# Mutations in a minibinder against an ApaG domain-containing protein

The target is an ApaG domain-containing protein from an uncultured bacterium.

Target sequence: MKISIQANSTYLPDQSIQESHRFLWTYEIMVTNESGDIVQLLNRYWRITDMTGHVEEVRGPGVVGLQPLIKPEKKFVYNSFCQLSTPHGTMEGEYEMQTLEEKRFIVQIPKFVLAAPLDIAETFRSRLH

Starting binder sequence: MIEILTKSYKDLTPEEAEALSEELIKEKGFKFVAALRFDDGTVIFVFERPLPGNKILRIDAYAHFGDDEEKAKALIKRLMSQ

A model of the two together, with the target as the first chain:
């Protein structure tokens, strides 16, 4: 059994300030332990890319500093926010985990898209320059 | 360097977590930044407020929703929309 990760995002139009190039999403990560071992989430890495190709990287302990233990066949769900200066971008990353025997391993967080509605994206492109 | 000053509220009921969240956001200047929801019905709500001097005041609120997963999801969704 493996660790499975599912990710999705939702644009927040009411909390975005499009004229100031502040575009906000929520995202949800579901981490399911499909292995036979208890695992602990130790560290996170995010690679966040906007539509201009600018990359921001985030590293830190756990999820918001918390390092949950996940029993076999159990999961947790994590909700948080991401802001971009463009109406489109991506998030991808890694979790570093360990077993109770302190055997460390990396779990990939699959790339997912942060997209504002098409009309907002086209308005943004028309105002560049 | 940013210094994080953390206070935890433990063993909250769903109603206490909702009331604390409203107080923190509407009266104390906190922002909701994340939630972690576990299979045992525990939810950790994380709030932050900037303080002078490169400090952040962080609140971790631990609430127990038991089997009422839909109430937990509804509160999280409401906080994410504020």
């Amino acid at each position: 059994m493996k660790i499975s990760i599912q990710a999705n995002s939702t644009y927040l139009p009411d909390q975005s300030i499009q004229e100031s190039h502040r575009f906000l999403w929520t995202y949800e990560i579901m981490v399911t332990n499909e292995s036979g071992d208890i695992v602990q989430l130790l560290n996170r890495y995010w690679r966040i890319t906007d539509m201009t190709g600018h990359v921001e990287e985030v590293r830190g302990p756990g999820v918001v500093g918390l390092q949950p233990l996940i029993k076999p066949e159990k999961k947790f769900v994590y909700n948080s926010f991401c802001q971009l200066s463009t109406p489109h971008g991506t998030m991808e990353g890694e979790y570093e985990m360990q077993t109770l025997e302190e055997k460390r391993f990396i779990v990939q967080i699959p790339k997912f898209v942060l997209a504002a509605p098409l009309d907002i994206a086209e308005t943004f492109r028309s105002r560049l320059h | 360097m940013i210094e994080i000053l953390t206070k935890s509220y433990k063993d909250l009921t769903p109603e206490e977590a909702e009331a604390l969240s409203e107080e923190l956001i509407k009266e104390k200047g906190f922002k909701f930044v994340a939630a972690l929801r576990f299979d045992d019905g525990t939810v950790i709500f994380v709030f932050e407020r900037p303080l002078p001097g490169n400090k952040i005041l962080r609140i971790d609120a631990y609430a127990h929703f038991g089997d009422d997963e839909e109430k937990a999801k509804a509160l999280i969704k409401r906080l994410m929309s504020q």

However plausible they seem, the structures and binding effects described here are computed predictions, not measurements.

Mutant 1. The starting binder, the first incumbent, receives p.Ala35His in strand 2, where alanine forms a backbone hydrogen bond with target Asn79. Predicted binding is greatly reduced. Histidine keeps that bond and adds hydrogen bonding and packing with Asn79, but binder Phe32 loses target Phe81, and binder Val33 loses its bond to target Ser80. The larger side chain may gain its local contacts by displacing the neighboring stretch of strand.

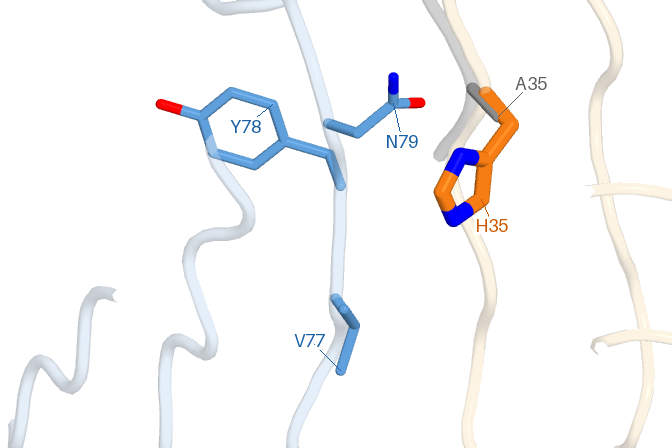
The p.Ala35His site, with the old side chain in gray, the new one in orange and target Val77, Tyr78 and Asn79 in blue. Throughout, dashed lines are the polar contacts of just the one model drawn; the text follows the consensus of the predictions, so the two can differ.

Mutant 2. In strand 4, p.Arg58Leu replaces an arginine that lies against target Val64 and hydrogen-bonds to its backbone. The mutant is predicted to bind far worse. Leucine makes no lasting target contact, and binder Arg37 stops packing against target Val77. A short hydrocarbon side chain probably cannot stand in for arginine, which has both the reach and the hydrogen-bond donors to engage this target loop.

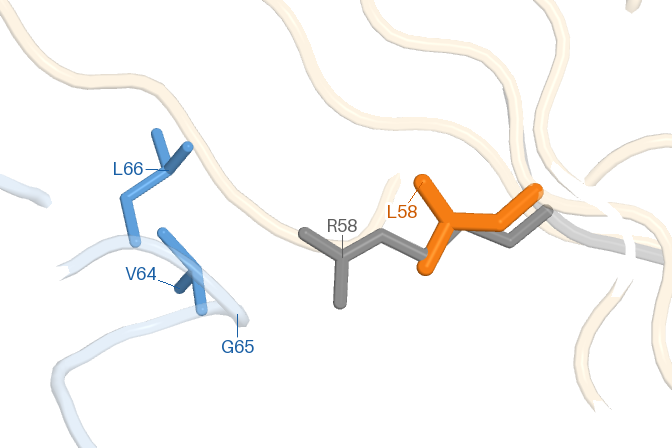
The p.Arg58Leu site beside target Val64, Gly65 and Leu66.

Mutant 3. The mutation p.Arg37Met alters a strand 2 residue that pairs with target Val77 through the backbone and also packs against it. Predicted binding is much weaker. Methionine preserves the pairing but not the packing, while binder Leu36 shifts from target Val63 toward Val64 and Phe76. Backbone pairing alone seems insufficient here, and arginine's length or charge may help to seat the strand.

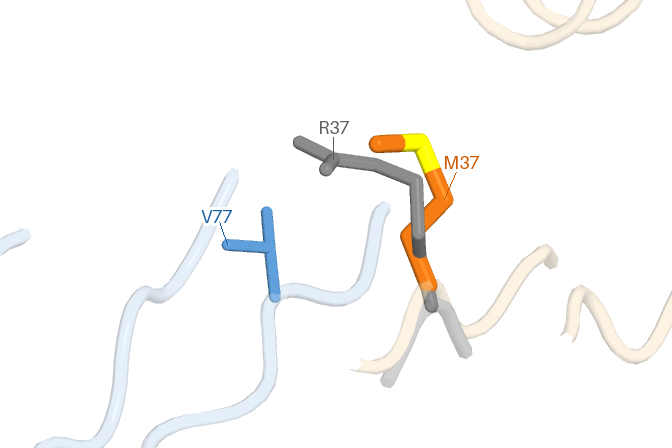
The p.Arg37Met site with target Val77.

Mutant 4. In helix 2, p.Met80Gln replaces a methionine that touches target Thr26, Asn79, Ser80 and Phe81 and has a backbone hydrogen bond with Gln15. Predicted binding is improved, and this mutant becomes the incumbent. Glutamine retains only the Gln15, Thr26 and Phe81 contacts, and binder Ser81 loses its own bond to Gln15. These losses do not explain the gain, although an amide may suit this partly polar surface.

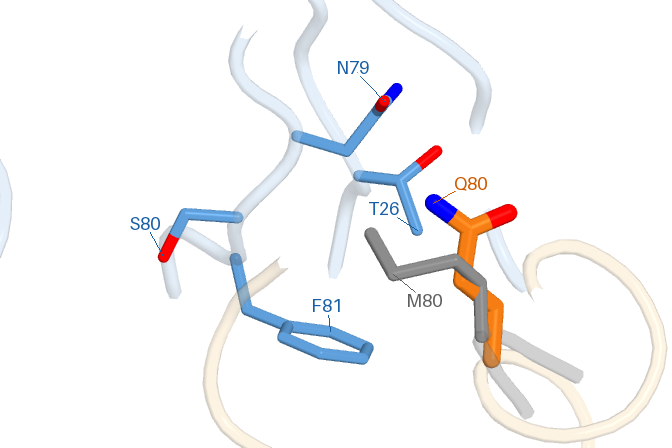
The p.Met80Gln site facing target Thr26, Asn79, Ser80 and Phe81.

Mutant 5. The mutation p.Ala61Val enlarges a strand 4 residue that has no persistent contact with the target. Predicted binding is essentially unchanged, so the incumbent stays. Valine does not engage the target either, which probably accounts for the result. The salt bridge between binder Asp39 and target Lys75 disappears, suggesting that this pair is not decisive by itself.

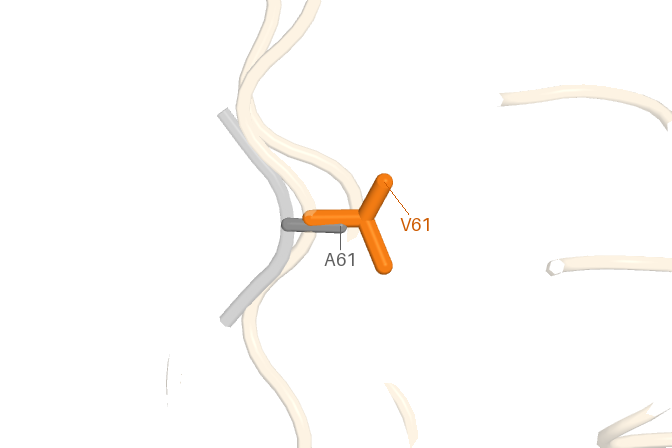
The p.Ala61Val site, with no target residue near enough to draw.

Mutant 6. Here p.Val33Asp, p.Ala34Val and p.Asp60Val come together. In the incumbent, Val33 has a backbone hydrogen bond with target Ser80, Ala34 rests on target Val64, and Asp60 grazes target Leu66. The combination is expected to hurt binding severely. Asp33 loses the Ser80 bond, Val34 spreads across target Val63, Val64 and Tyr78, and Val60 makes no stable contact. Added charge or bulk may disturb strand 2, but the three effects cannot be separated.

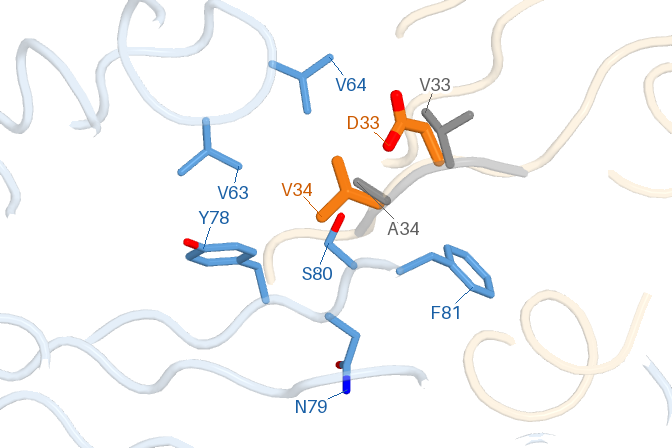
The p.Ala34Val and p.Val33Asp sites near target Val63, Val64 and Tyr78 through Phe81.

Mutant 7. This mutant combines p.Leu36Ile, p.Val46Ala and p.Glu69Asp. Binder Leu36 contacts target Val63, Leu66 and Tyr78; binder Val46, in strand 3, just reaches target Val64; and binder Glu69, in helix 2, has no regular partner. Predicted binding is stronger, and all three mutations pass into the new incumbent. Ile36 sits against target Val64, Phe76 and Tyr78, while Ala46 remains marginal and Asp69 stays out of contact. The branched isoleucine may fit this hydrophobic patch better, though either accompanying mutation could contribute.

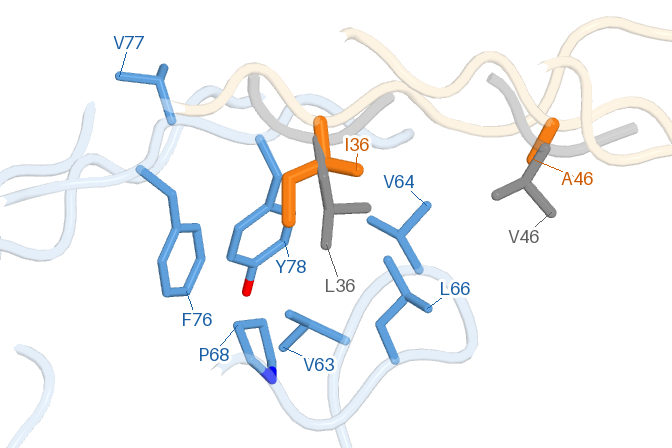
The p.Leu36Ile and p.Val46Ala sites with target residues including Val63, Val64, Leu66, Phe76 and Tyr78.

Mutant 8. With p.Ile36Phe, an aromatic ring replaces the isoleucine lying against target Val64, Phe76 and Tyr78. The mutant is predicted to bind worse. Phenylalanine keeps those partners and adds target Val63 and Leu66, but binder Phe38 loses target Pro68, and the salt bridge to target Lys75 breaks. The ring may be too bulky to fit without unsettling its neighbors, so broader contact need not mean a better fit.

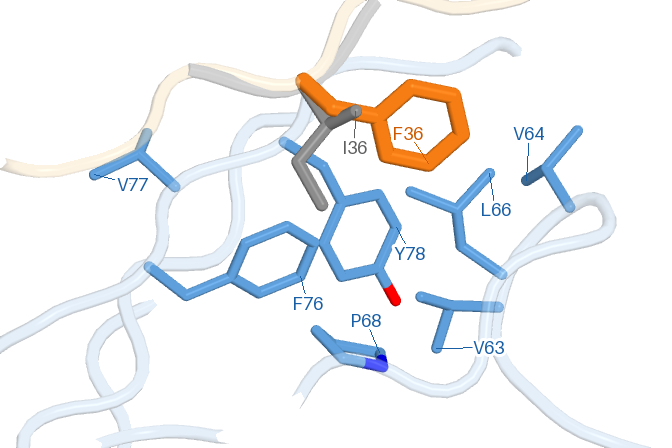
The p.Ile36Phe site among target Val63, Val64, Leu66, Pro68 and Phe76 through Tyr78.

Mutant 9. At the end of strand 2, p.Phe38Lys replaces a ring nestled against target Leu66, Pro68 and Phe76. Predicted binding is sharply reduced. Lysine finds no consistent partner, and a new salt bridge from binder Arg37 to target Glu28 does not compensate. The likely cause is that a flexible, charged side chain leaves this nonpolar surface uncovered.

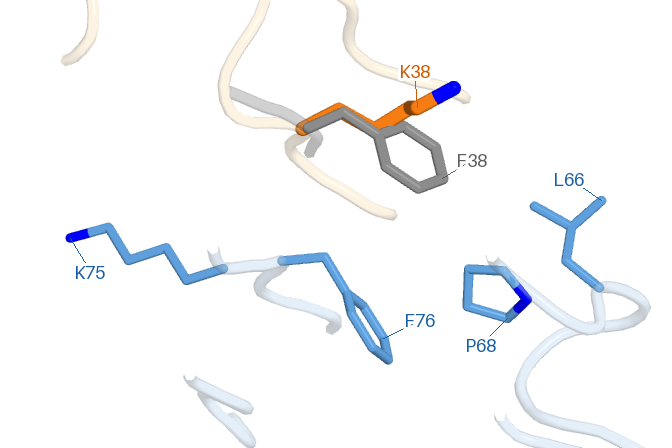
The p.Phe38Lys site beside target Leu66, Pro68, Lys75 and Phe76.

Mutant 10. The mutations are p.Phe38Met, p.Ile76Leu and p.Gln80Met. Binder Phe38 covers target Leu66, Pro68 and Phe76, binder Ile76 meets target Asn79, and binder Gln80 contacts target Gln15, Thr26 and Phe81. Together they give much weaker predicted binding. Met38 only brushes Pro68 and Phe76, and Leu76 scarcely reaches Asn79, although Met80 now packs there. Looser packing at binder positions 38 and 76 is a plausible cause, and the reversal at position 80 may add to it.

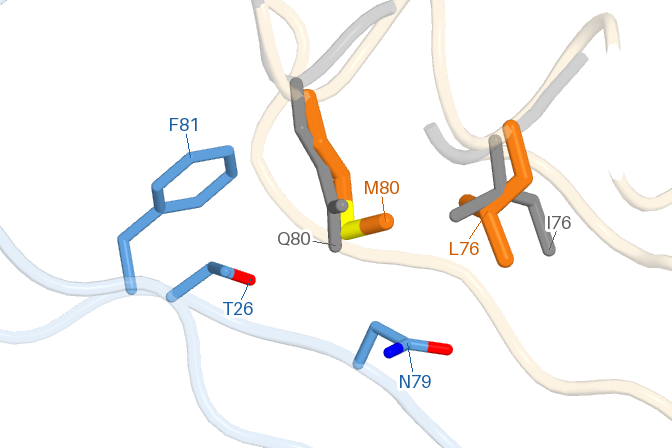
The p.Gln80Met and p.Ile76Leu sites with target Thr26, Asn79 and Phe81.

Mutant 11. The mutation p.Phe38Trp enlarges the aromatic side chain that covers target Leu66, Pro68 and Phe76. It is expected to hurt binding. Tryptophan keeps Pro68 and Phe76 and hydrogen-bonds to the backbone of target Leu69, but it leaves Leu66. Binder Ile36 also trades target Val64 and Tyr78 for Val63. The new bond apparently does not repay the disturbed hydrophobic packing.

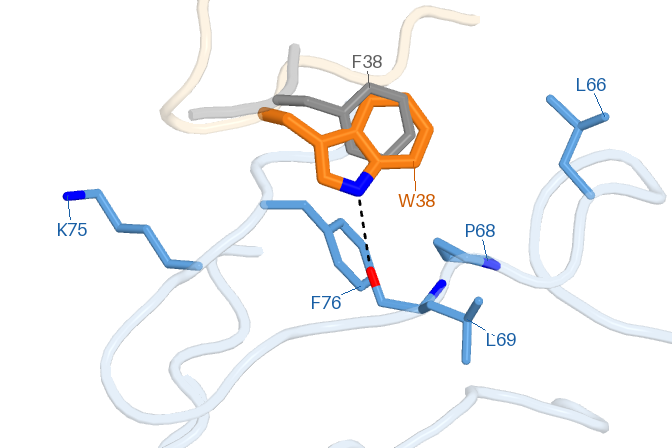
The p.Phe38Trp site near target Leu66, Pro68, Leu69, Lys75 and Phe76.

Mutant 12. This mutant carries p.Val33Asn, p.Ala34Phe and p.Gln82Leu. Beforehand, binder Val33 bonds to target Ser80, Ala34 contacts target Val64, and the terminal Gln82 lightly touches target Gln15. Predicted binding is far weaker. The complex cannot be modelled reliably, so the new contacts are unknown. Crowding by a phenyl ring in alanine's place is one possibility, but no mutation is tested alone.

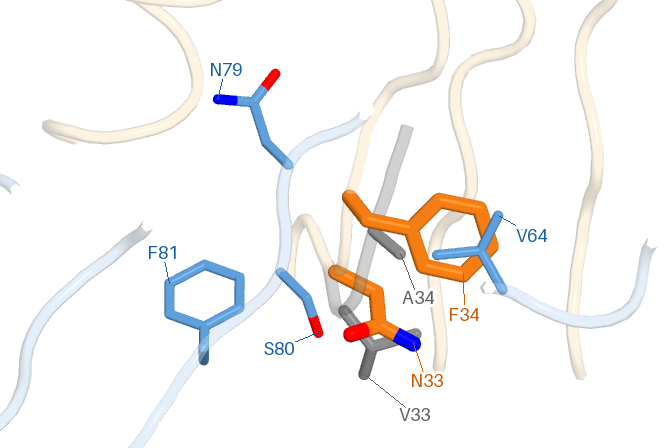
The p.Ala34Phe and p.Val33Asn sites with target Val64, Asn79, Ser80 and Phe81.

Mutant 13. The mutations p.Phe32Trp, p.Val33Tyr and p.Arg58Val alter residues that, respectively, lean on target Phe81, bond to target Ser80 and bond to the backbone of target Val64. The resulting design is predicted to bind much worse. Trp32 touches target Asn79 as well as Phe81, and Tyr33 keeps its backbone bond, but Val58 falls out of contact and binder Gln80 leaves Phe81. Losing arginine could suffice, as mutant 2 suggests, though the larger rings may also carry a cost.

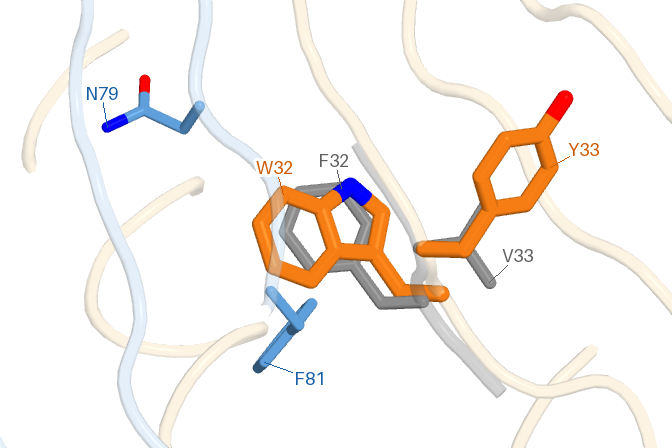
The p.Val33Tyr and p.Phe32Trp sites beside target Asn79 and Phe81.

Mutant 14. Here p.Asp60Tyr and p.Asp69Glu change two residues without sustained target contacts, while p.Gln80Met changes the partner of target Gln15, Thr26 and Phe81. Predicted binding stays about the same, and the incumbent is retained. Tyr60 hydrogen-bonds to the backbone of target Val64 and lies against Leu66, while Met80 adds target Asn79 and Ser80. Since mutant 4 favors glutamine at position 80, a gain from tyrosine might be offsetting a loss from methionine, but this is untested.

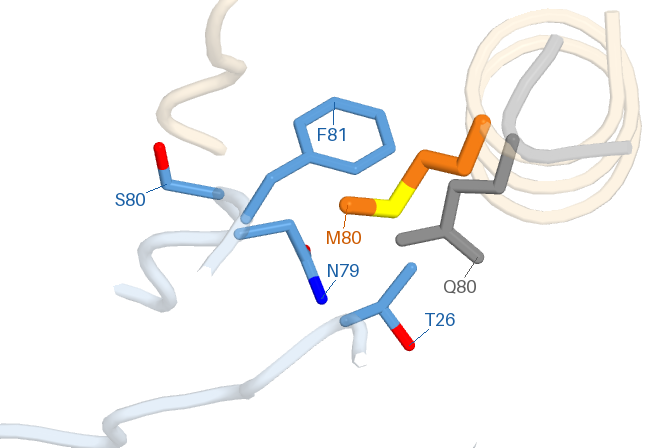
The p.Gln80Met site facing target Thr26, Asn79, Ser80 and Phe81.

Mutant 15. The mutation p.Phe38Tyr adds a hydroxyl to the ring that contacts target Leu66, Pro68 and Phe76. Predicted binding drops steeply. Tyrosine holds Pro68 and Phe76 but loses Leu66, as do lysine, methionine and tryptophan. Farther away, binder Val33 loses its bond to target Ser80, and binder Ile76 leaves target Asn79. The hydroxyl may be poorly accommodated on this nonpolar patch, shifting the binder as a result.

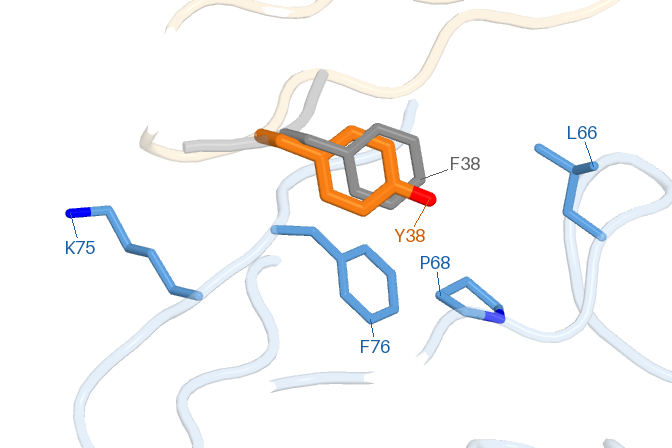
The p.Phe38Tyr site with target Leu66, Pro68, Lys75 and Phe76.

Mutant 16. This mutant joins p.Phe32Val, p.Ala46Trp and p.Ser81Thr. Binder Phe32 rests against target Phe81, whereas binder Ala46 and Ser81 only skim target Val64 and Gln15, respectively. A large reduction in binding is predicted. No dependable arrangement of the two proteins emerges, so contacts cannot explain it. Removing the ring at position 32 or crowding position 46 could each be responsible.

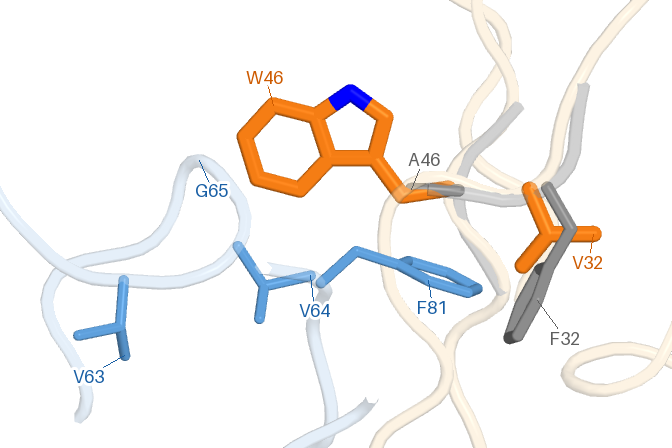
The p.Ala46Trp and p.Phe32Val sites, overlaid on the incumbent's pose, with target Val63, Val64, Gly65 and Phe81.

Mutant 17. The mutations are p.Ile36Leu, p.Arg37Gln and p.Asp39Glu. Binder Ile36 contacts target Val64, Phe76 and Tyr78, Arg37 pairs with and lies against target Val77, and the loop residue Asp39 touches target Lys74 and forms a salt bridge with Lys75. The set is expected to hurt binding greatly. Leu36 adds target Leu66, Gln37 keeps only its backbone bond, and Glu39 moves the salt bridge to Lys74. The lost Val77 packing echoes mutant 3 and may matter again, although its share is not isolated.

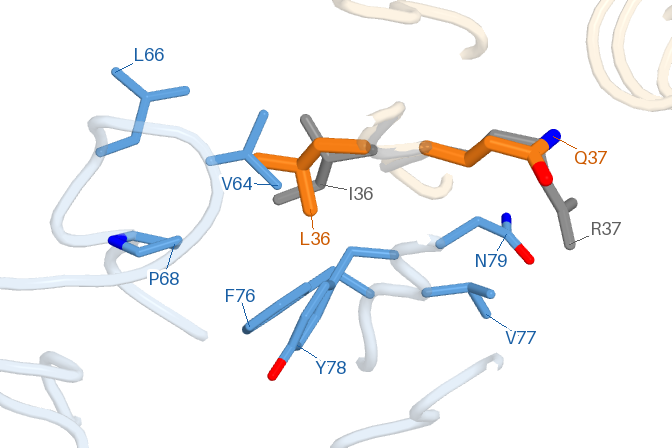
The p.Ile36Leu and p.Arg37Gln sites near target Val64, Leu66, Pro68 and Phe76 through Asn79.

The best design overall is mutant 7, which carries p.Leu36Ile, p.Val46Ala, p.Glu69Asp and the inherited p.Met80Gln. It is predicted to bind far better than the starting binder, and its interface is modelled with confidence.

Final binder sequence: MIEILTKSYKDLTPEEAEALSEELIKEKGFKFVAAIRFDDGTVIFAFERPLPGNKILRIDAYAHFGDDDEKAKALIKRLQSQ

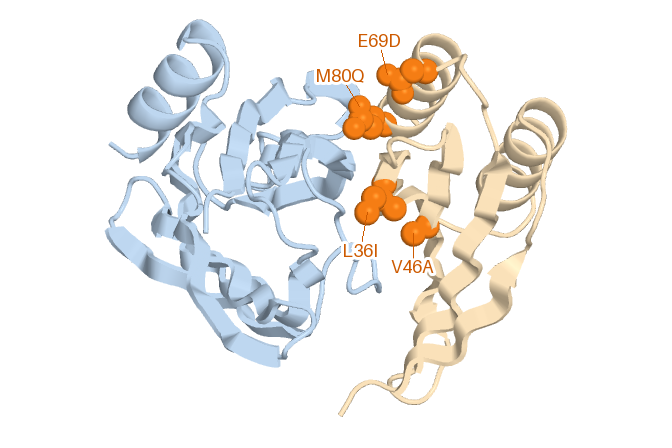
The whole final complex, with the target in pale blue, the binder in pale orange and side chains that differ from the start as orange spheres.

For this target, the predictions favor a binder strand whose positions 35 and 37 pair through the backbone with target Asn79 and Val77, flanked by hydrogen bonds from position 33 to target Ser80 and from Asp39 to target Lys75. Along that strand they favor phenylalanine at 38, the only residue tried there that covers target Leu66, Pro68 and Phe76 together. They also favor arginine at 37, a small alanine at 35 and a medium aliphatic side chain such as isoleucine at 36. Binder Phe32 and Ala34 supply nonpolar contacts with target Phe81 and Val64, though their replacements are tested only in combinations.

Beyond the strand, the predictions favor arginine at binder position 58, reaching the backbone of target Val64, and glutamine at 80, against target Thr26 and Phe81. They argue against bulky rings at 35 or 36, against a charge, a hydroxyl or a larger ring at 38, and against nonpolar replacements for either arginine. Extra contacts at one position are not expected to help when they cost the strand its fit elsewhere.